Q: The target is mitochondrial Rho GTPase 1-A-like, from Percomorphaceae.

Target sequence: PQLTCVSFLLQLKLSCIKALTRIFKITDLDNDGILNDNELNFFQRTCFNTPLAPQALEDVKNVVRRNMADGVKDNGLTLKGFLFLHTLFIQRGRHETTWTVLRRFGYDDDLELTQEYLFPM

Starting antibody Fv: VH: EVQLVESGGGLVQPGGSLRLSCAASGFTSGYYYMHWVRQAPGKGLEWVARINGAFGITRYADSVKGRFTISADTSKNTAYLQMNSLRAEDTAVYYCSRDYSQELGILGVWGQGTLVTVSS VL: DIQMTQSPSSLSASVGDRVTITCRASQDNVLLVAWYQQKPGKAPKLLIYSSTILKSGVPSRFSGSRSGTDFTLTISSLQPEDFATYYCQQDLDDHLTFGQGTKVEIK

Backbone model:
């Protein structure tokens, strides 16, 4: 049983990592590799219809900063930080948070971009 | 100011039902997680249930699964705990708590609690 | 299910004492532990999150640490307002689990 989950887990992680990496790059409006507070709150409004309160945003960054090397830079989230945060959500049973983000950016249940998203009328 | 206020506690006979409410104020609306945590007299904290208020995704402690139902009305910024088939061991102060950083499950905001007594 | 075994269940201490409370997780993948303070008749208050991060507004005499599966809350110099019950908490997987609590009493 030791290696069965590793193959399945790696396959699922690669597809999810690829999708979340695309989402990170879309959210990084100034293309500096860092999601600043404005980009993070725009992202939050886009996905969840509300920004985070300033203290909540700082606590999120503190958790990332403490637990992922290079997860926060210049007081913003890096790609590593962004991916780590979604890893935490899944580990804590909050899969709907990550799937809300994925669906908002056009992914279906198989992590494929929907026809409507790719080819809007 | 961020506040949570529980209501609906009281005295009820075994086998009875109660509905608790947790009204939130001072939060921006939208995506959130709400928890119920209970504490029997003289005992420690016991997590009861959680809900994602935006999607209605729920989780329950094994001790209450099948008897309790957590729900939310996002338009009223209120969560509920429907407690059915109550037992003496359900006697406790019931707290609601909200994750103030909606994604991390940090129970940073708590209500004052409401007492439920299940006794013949 | 993940168990959080908290010790001691109670302790007596004097103002100025250094107090240490420990929680042990039953699994080694538990990373994020919160610590709460509760006074009689009041709701719990968050002190520490992510095992080591002090909540804003909490006095610096409180600190948290982790060594493997052992999580520790330390009060470096106990004050009169610190006599209370303390709980650890984890939320790995679908469930939240609290430790049994540690009552800190005046000696």
């Amino acid at each position: 049983p030791q290696l069965t989950c590793v193959s399945f887990l790696l396959q699922l992680k690669l597809s999810c990592i690829k999708a979340l990496t695309r989402i990170f790059k879309i959210t990084d409006l100034d293309n500096d590799g860092i999601l600043n507070d404005n980009e993070l709150n725009f992202f939050q409004r886009t996905c969840f219809n509300t920004p985070l309160a300033p203290q909540a945003l700082e606590d999120v960054k503190n958790v990332v900063r403490r637990n992922m090397a290079d997860g926060v830079k210049d007081n913003g989230l890096t790609l590593k930080g962004f991916l780590f945060l979604h890893t935490l959500f899944i580990q804590r049973g909050r899969h709907e948070t990550t799937w809300t983000v994925l669906r908002r950016f056009g992914y279906d249940d198989d992590l494929e971009l929907t026809q409507e998203y790719l080819f809007p009328m | 100011e961020v506040q949570l206020v529980e209501s609906g506690g009281g005295l009820v006979q075994p086998g009875g039902s109660l509905r608790l409410s947790c009204a939130a104020s001072g939060f921006t609306s939208g995506y959130y997680y709400m928890h119920w945590v209970r504490q029997a007299p003289g005992k420690g904290l016991e997590w009861v249930a959680r809900i994602n208020g935006a999607f209605g995704i729920t989780r329950y402690a094994d001790s209450v699964k099948g008897r309790f139902t957590i729900s939310a009305d996002t338009s009223k910024n209120t969560a509920y705990l429907q407690m059915n088939s109550l037992r003496a061991e359900d006697t406790a102060v019931y707290y609601c708590s909200r994750d103030y950083s909606q994604e991390l499950g940090i129970l940073g905001v708590w209500g004052q609690g409401t007492l439920v007594t299940v006794s013949s | 299910d993940i168990q959080m075994t908290q010790s001691p269940s109670s302790l007596s201490a004097s103002v100025g004492d250094r107090v240490t409370i420990t929680c042990r997780a039953s699994q080694d993948n538990v990373l994020l532990v919160a610590w709460y303070q509760q006074k009689p008749g009041k709701a719990p208050k968050l002190l520490i999150y992510s095992s080591t991060i002090l909540k804003s507004g909490v006095p610096s005499r409180f600190s948290g640490s982790r060594s493997g599966t052992d999580f520790t809350l330390t009060i470096s110099s106990l004050q009169p307002e610190d006599f209370a019950t303390y709980y650890c908490q984890q939320d790995l997987d679908d469930h939240l689990t609290f430790g049994q609590g540690t009552k800190v009493e005046i000696k």

A: Every structure and effect here is computed, based on how a structure prediction rates the interface, and none is measured.

Q: Numbering sequentially along each chain, take VH N52Y in CDR-H2. Would you keep the mutant or drop it?

A: Keep it; predicted binding improves, and it becomes the reference. The asparagine only grazes target E96, whereas tyrosine packs against E96 and hydrogen-bonds to target T100 in the same helix. Its neighbors adjust: VH F55 gains packing on target E96 and W99, VH Y31 shifts from target T97 toward T100, and VH Y33 loses its hydrogen bond to T97. A long ring with a polar tip seems to suit this stretch of helix.

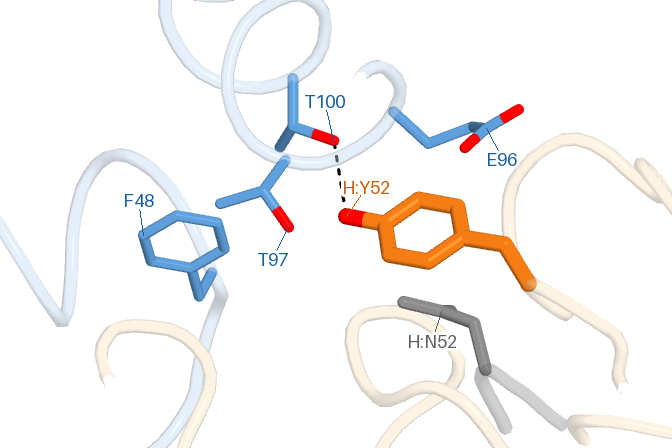
VH N52Y near target E96, T97 and T100, with the old side chain in gray, the new one in orange and the target's residues in blue. Throughout, dashed lines are the polar contacts of just the one model drawn; the text counts only contacts that most of the models share.

Q: Good or bad for binding: VH Y52N together with VL T52D and VL D93G?

A: Bad, by the prediction, so the reference stands. Returning to asparagine removes the hydrogen bond to target T100 and the extra packing by VH F55. In CDR-L2, VL D52 forms a salt bridge with target R66, where threonine offered a hydrogen bond. In CDR-L3, VL G93 keeps a backbone bond to target Q91 but loses one to target G93. Losing the tyrosine is a plausible cause, though the three effects cannot be separated.

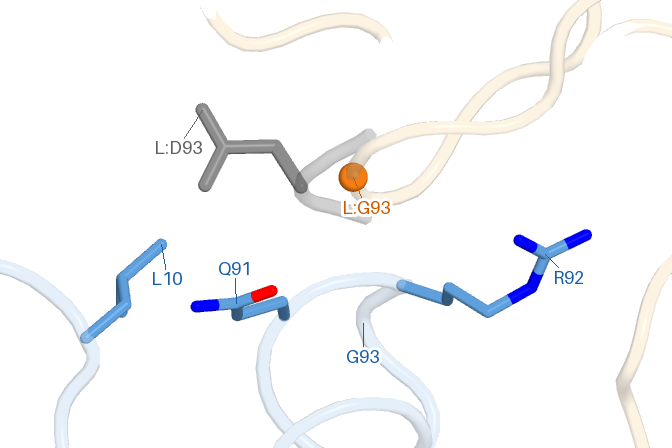
VL D93G, with target Q91, R92 and G93.

Q: Tell me plainly whether VL D94G, in CDR-L3, helps or harms binding.

A: It helps in the prediction, and this mutant is the new reference. The aspartate makes only marginal contact with target G93. With glycine there, the backbone hydrogen-bonds to the backbone of target R92. Elsewhere, VL S50 gains a hydrogen bond to R92 and VH Y32 one to target T50, while VL D91 and L92 lose some packing. Glycine's flexibility and lack of a side chain probably let the two backbones meet.

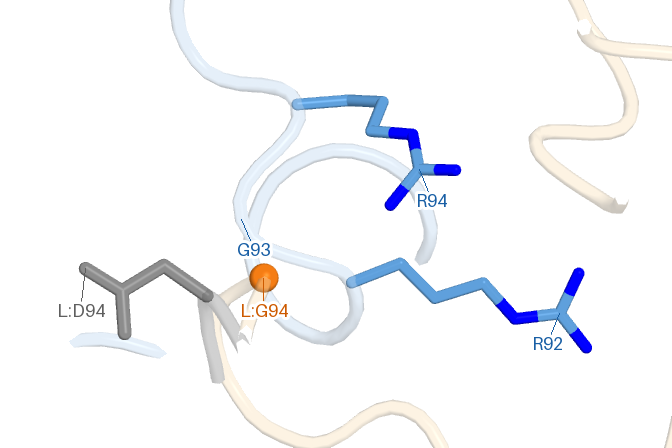
VL D94G beside target R92, G93 and R94.

Q: Quick sanity check on VH E103L with VL I53L and VL D91E: gain, loss, or wash?

A: A predicted gain, and all three carry forward into the reference. VH 103, in CDR-H3, packs on target V60 and F89 either way, but leucine spares that greasy patch a charge. In CDR-L2, VL L53 keeps contact with target V63 and trades R66 for N62. In CDR-L3, VL D91 has a salt bridge only with target R94, while the longer glutamate packs against and pairs with both R92 and R94. New contacts with target Q91 and L88 appear, and both side gains from the previous mutant disappear. The hydrophobic match and the added salt bridge are sensible explanations, but no mutation is tested alone here.

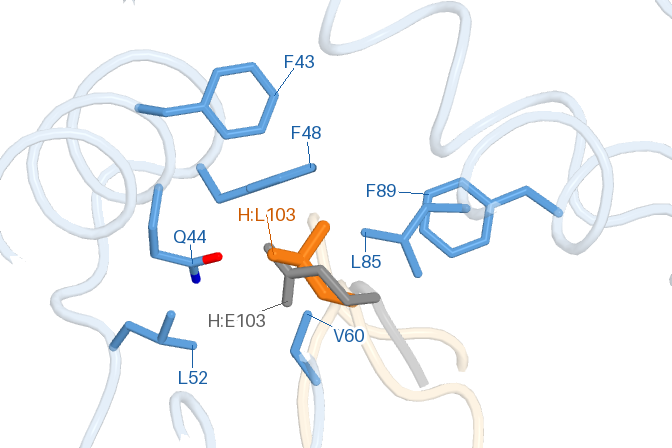
VH E103L among target residues including F48, V60, L85 and F89.

Q: Would you keep VH Y52V or drop it?

A: Drop it; predicted binding suffers badly. Valine still packs on target E96 but cannot hydrogen-bond to T100. VH Y31 slips back toward target T97, and VH F55 loses target W99, much as with asparagine at VH 52. Both smaller residues suggest that tyrosine's reach and hydroxyl organize this part of the interface.

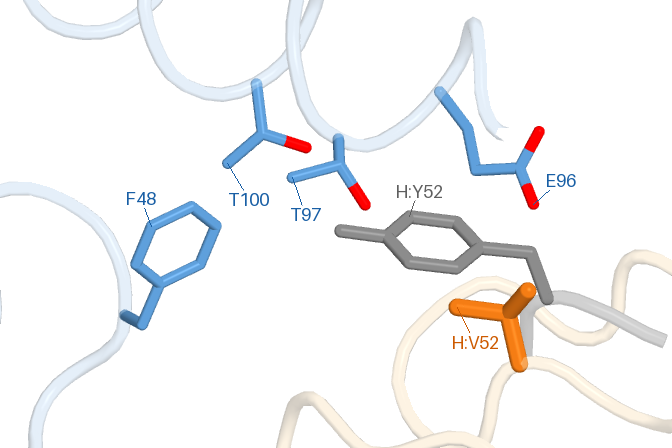
VH Y52V, with target E96, T97 and T100.

Q: Is VL D93N good or bad for binding?

A: Neither good nor bad in the model, so the reference keeps its aspartate. Both residues hydrogen-bond to target Q91 from backbone to backbone. That bond needs no particular side chain, which may be why the charge is dispensable.

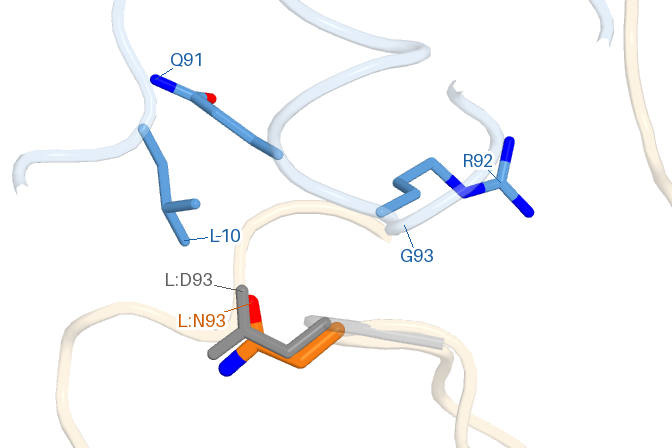
VL D93N near target Q91, R92 and G93.

Q: Does VL S56D, in CDR-L2, help or harm?

A: Neither, really, as predicted binding goes, and serine stays. Both side chains rest against target Q55, and the added negative charge finds no salt-bridge partner.

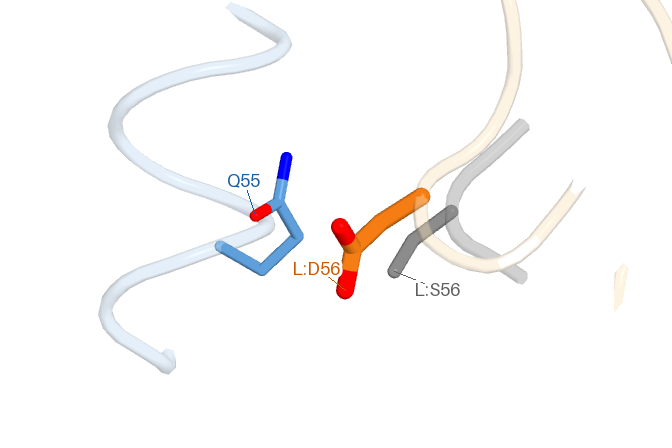
VL S56D next to target Q55.

Q: Gain, loss, or wash for VL E91Y?

A: A large predicted loss, so glutamate stays. Tyrosine still packs on target R94 but gives up the salt bridges to both R92 and R94. The backbone bonds from VH G105 to target R92 and from VL N29 to target Q91 also go, and a new one from VH Q102 to R94 evidently does not compensate. The two arginines appear to need an acidic partner, though the ring's bulk may contribute too.

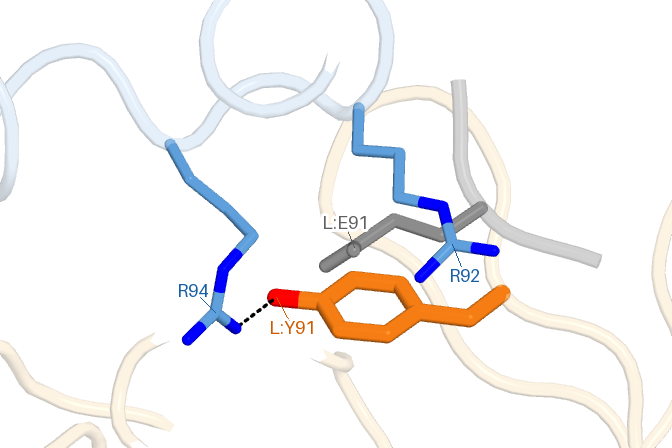
VL E91Y, with target R92 and R94.

Q: Would you keep or drop VL L31G, in CDR-L1?

A: Either way; predicted binding hardly shifts, and the reference is unchanged. Leucine just brushes target Q91, and glycine has no persistent contact. VL N29 and L92 also let go of Q91, and VH Y33 loses its bond to the backbone of target E96. These contacts seem to carry little weight.

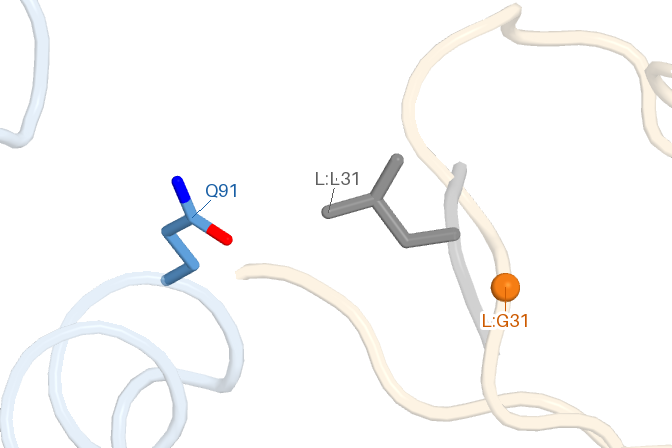
VL L31G near target Q91.

Q: Good or bad for binding: VH F55S, in CDR-H2?

A: Neither, according to the prediction, and phenylalanine stays. The ring packs on target E96, W99 and T100, while serine scarcely reaches E96. The contacts do not explain why so much packing can go unmissed. The result does suggest that the benefit of VH Y52 depends little on the packing it brings to F55.

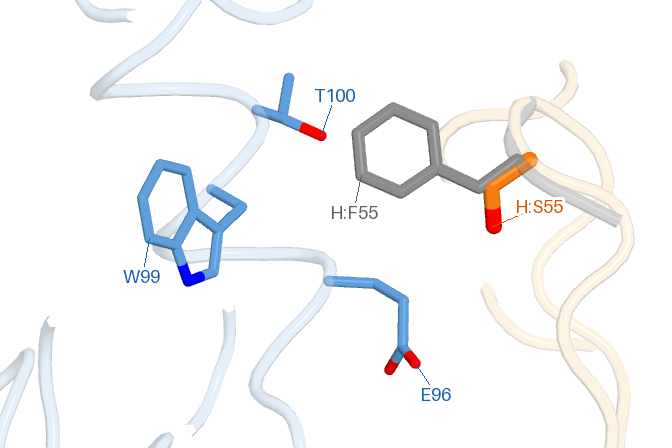
VH F55S, with target E96, W99 and T100.

Q: Tell me plainly whether VL L92N, in CDR-L3, helps or harms.

A: Neither, really; modelled binding is about the same, so leucine remains. Its packing on target Q91 gives way to glancing contact with Q91 and R92, while VL L53 picks up target R66. Again, packing on Q91 looks optional.

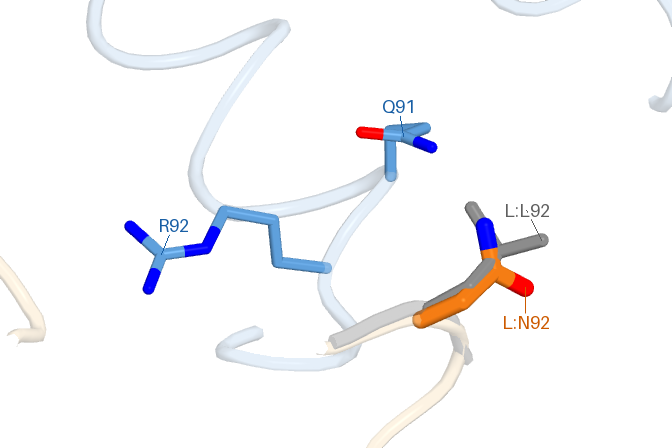
VL L92N beside target Q91 and R92.

Q: Quick check on VH R50W, in CDR-H2: gain, loss, or wash?

A: Loss, and a large one in the prediction, so arginine stays. It hydrogen-bonds to the backbone of target G93 and forms a salt bridge with target E96, although it sits close to the like charge of target R94. Tryptophan removes that possible repulsion but makes only faint contact with G93 and E96. The arginine's two polar bonds probably outweigh the cost of its positive neighbor.

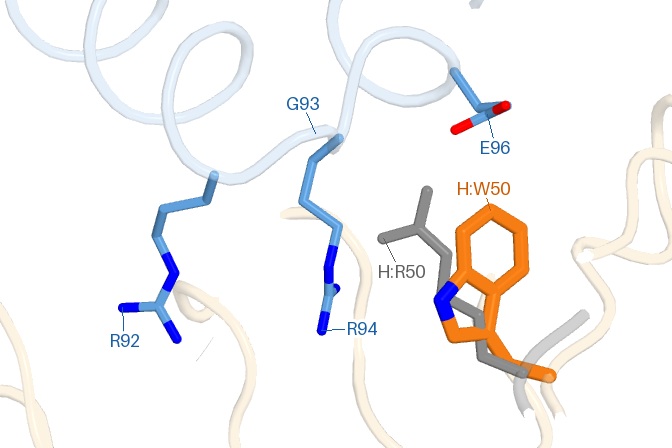
VH R50W, with target G93, R94 and E96.

Q: Would you keep VL L32F, in CDR-L1, or drop it?

A: Either way; expected binding holds steady, and the reference keeps leucine. Both residues pack on target L88, and phenylalanine also reaches target N67. There seems to be room for a larger hydrophobic group but no reward for it.

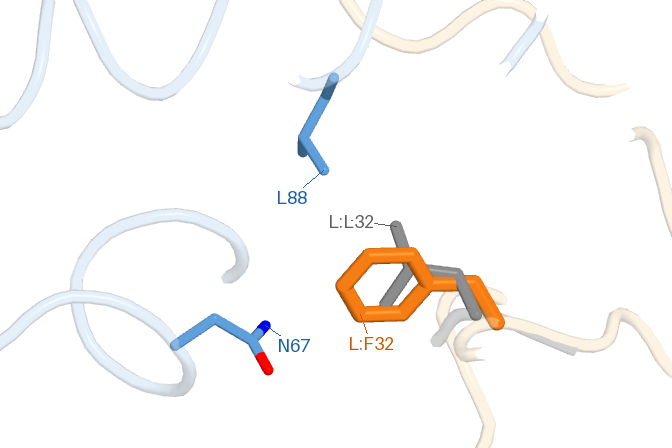
VL L32F near target N67 and L88.

Q: Is VH Y31V, in CDR-H1, good or bad?

A: Bad, by a wide predicted margin, so tyrosine stays. It packs on target F48 and T100 and hydrogen-bonds to target R104. Valine keeps F48 and adds a backbone bond there, but reaches neither T100 nor R104. Nearby contacts with target E96 and W99 also fall away, while hydrogen bonds to target T50 and T97 appear. The position seems to need a side chain long enough to span from F48 to the helix bearing T100 and R104.

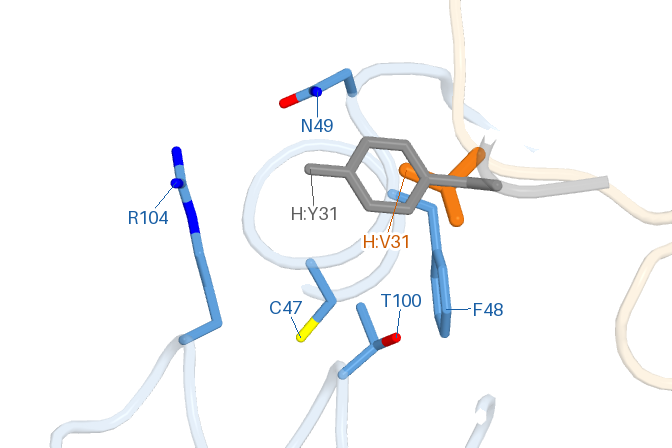
VH Y31V, with target F48, T100 and R104.

Q: Does the framework mutation VL Y49R help or harm binding?

A: Neither, really, in the prediction, and tyrosine is retained. It hydrogen-bonds to target D59 and packs on D59 and V63. Arginine forms a salt bridge with D59 and packs on D59 and Q55, leaving V63. Several neighboring contacts rearrange as well. This looks like an even trade between two ways of engaging the same aspartate.

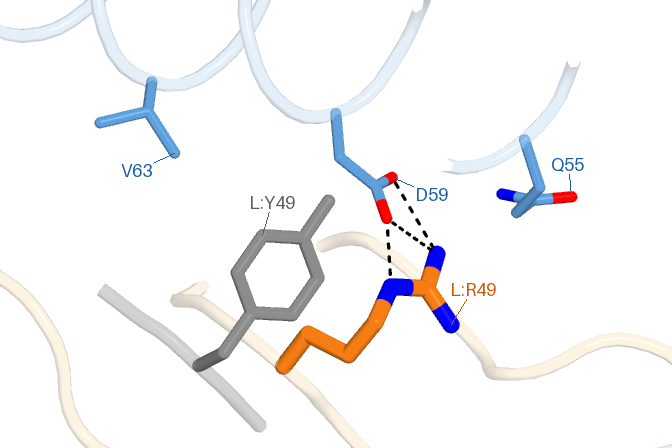
VL Y49R, with target Q55, D59 and V63.

Q: Which design comes out best overall?

A: The reference carrying VH N52Y and E103L with VL I53L, D91E and D94G. Its predicted binding is far better than the starting design's, and its interface is modelled with confidence.

Final sequence: VH: EVQLVESGGGLVQPGGSLRLSCAASGFTSGYYYMHWVRQAPGKGLEWVARIYGAFGITRYADSVKGRFTISADTSKNTAYLQMNSLRAEDTAVYYCSRDYSQLLGILGVWGQGTLVTVSS VL: DIQMTQSPSSLSASVGDRVTITCRASQDNVLLVAWYQQKPGKAPKLLIYSSTLLKSGVPSRFSGSRSGTDFTLTISSLQPEDFATYYCQQELDGHLTFGQGTKVEIK

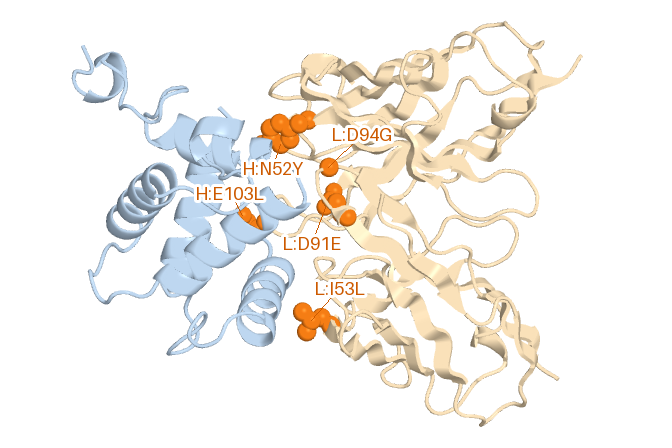
The whole final complex, with the target in pale blue, the binder in pale orange and the side chains that differ from the start as orange spheres.

Q: What does this target want from a binder?

A: The predictions favor complementary charges along target R92 to E96: glutamate at VL 91 for R92 and R94, and arginine at VH 50 for E96 and the G93 backbone. Glycine at VL 94 is favored beside the R92 backbone. They also favor tyrosines at VH 31 and VH 52, whose rings and hydroxyls together engage target F48, E96, T100 and R104. Leucine at VH 103 suits target V60 and F89 chemically, though its benefit, like that of VL L53, is never isolated.

Avoid shrinking either tyrosine to valine, or replacing VL E91 or VH R50 with an aromatic residue. VH 55 and VL 31, 32, 49, 56, 92 and 93 each tolerate the single substitution tried, with no predicted gain.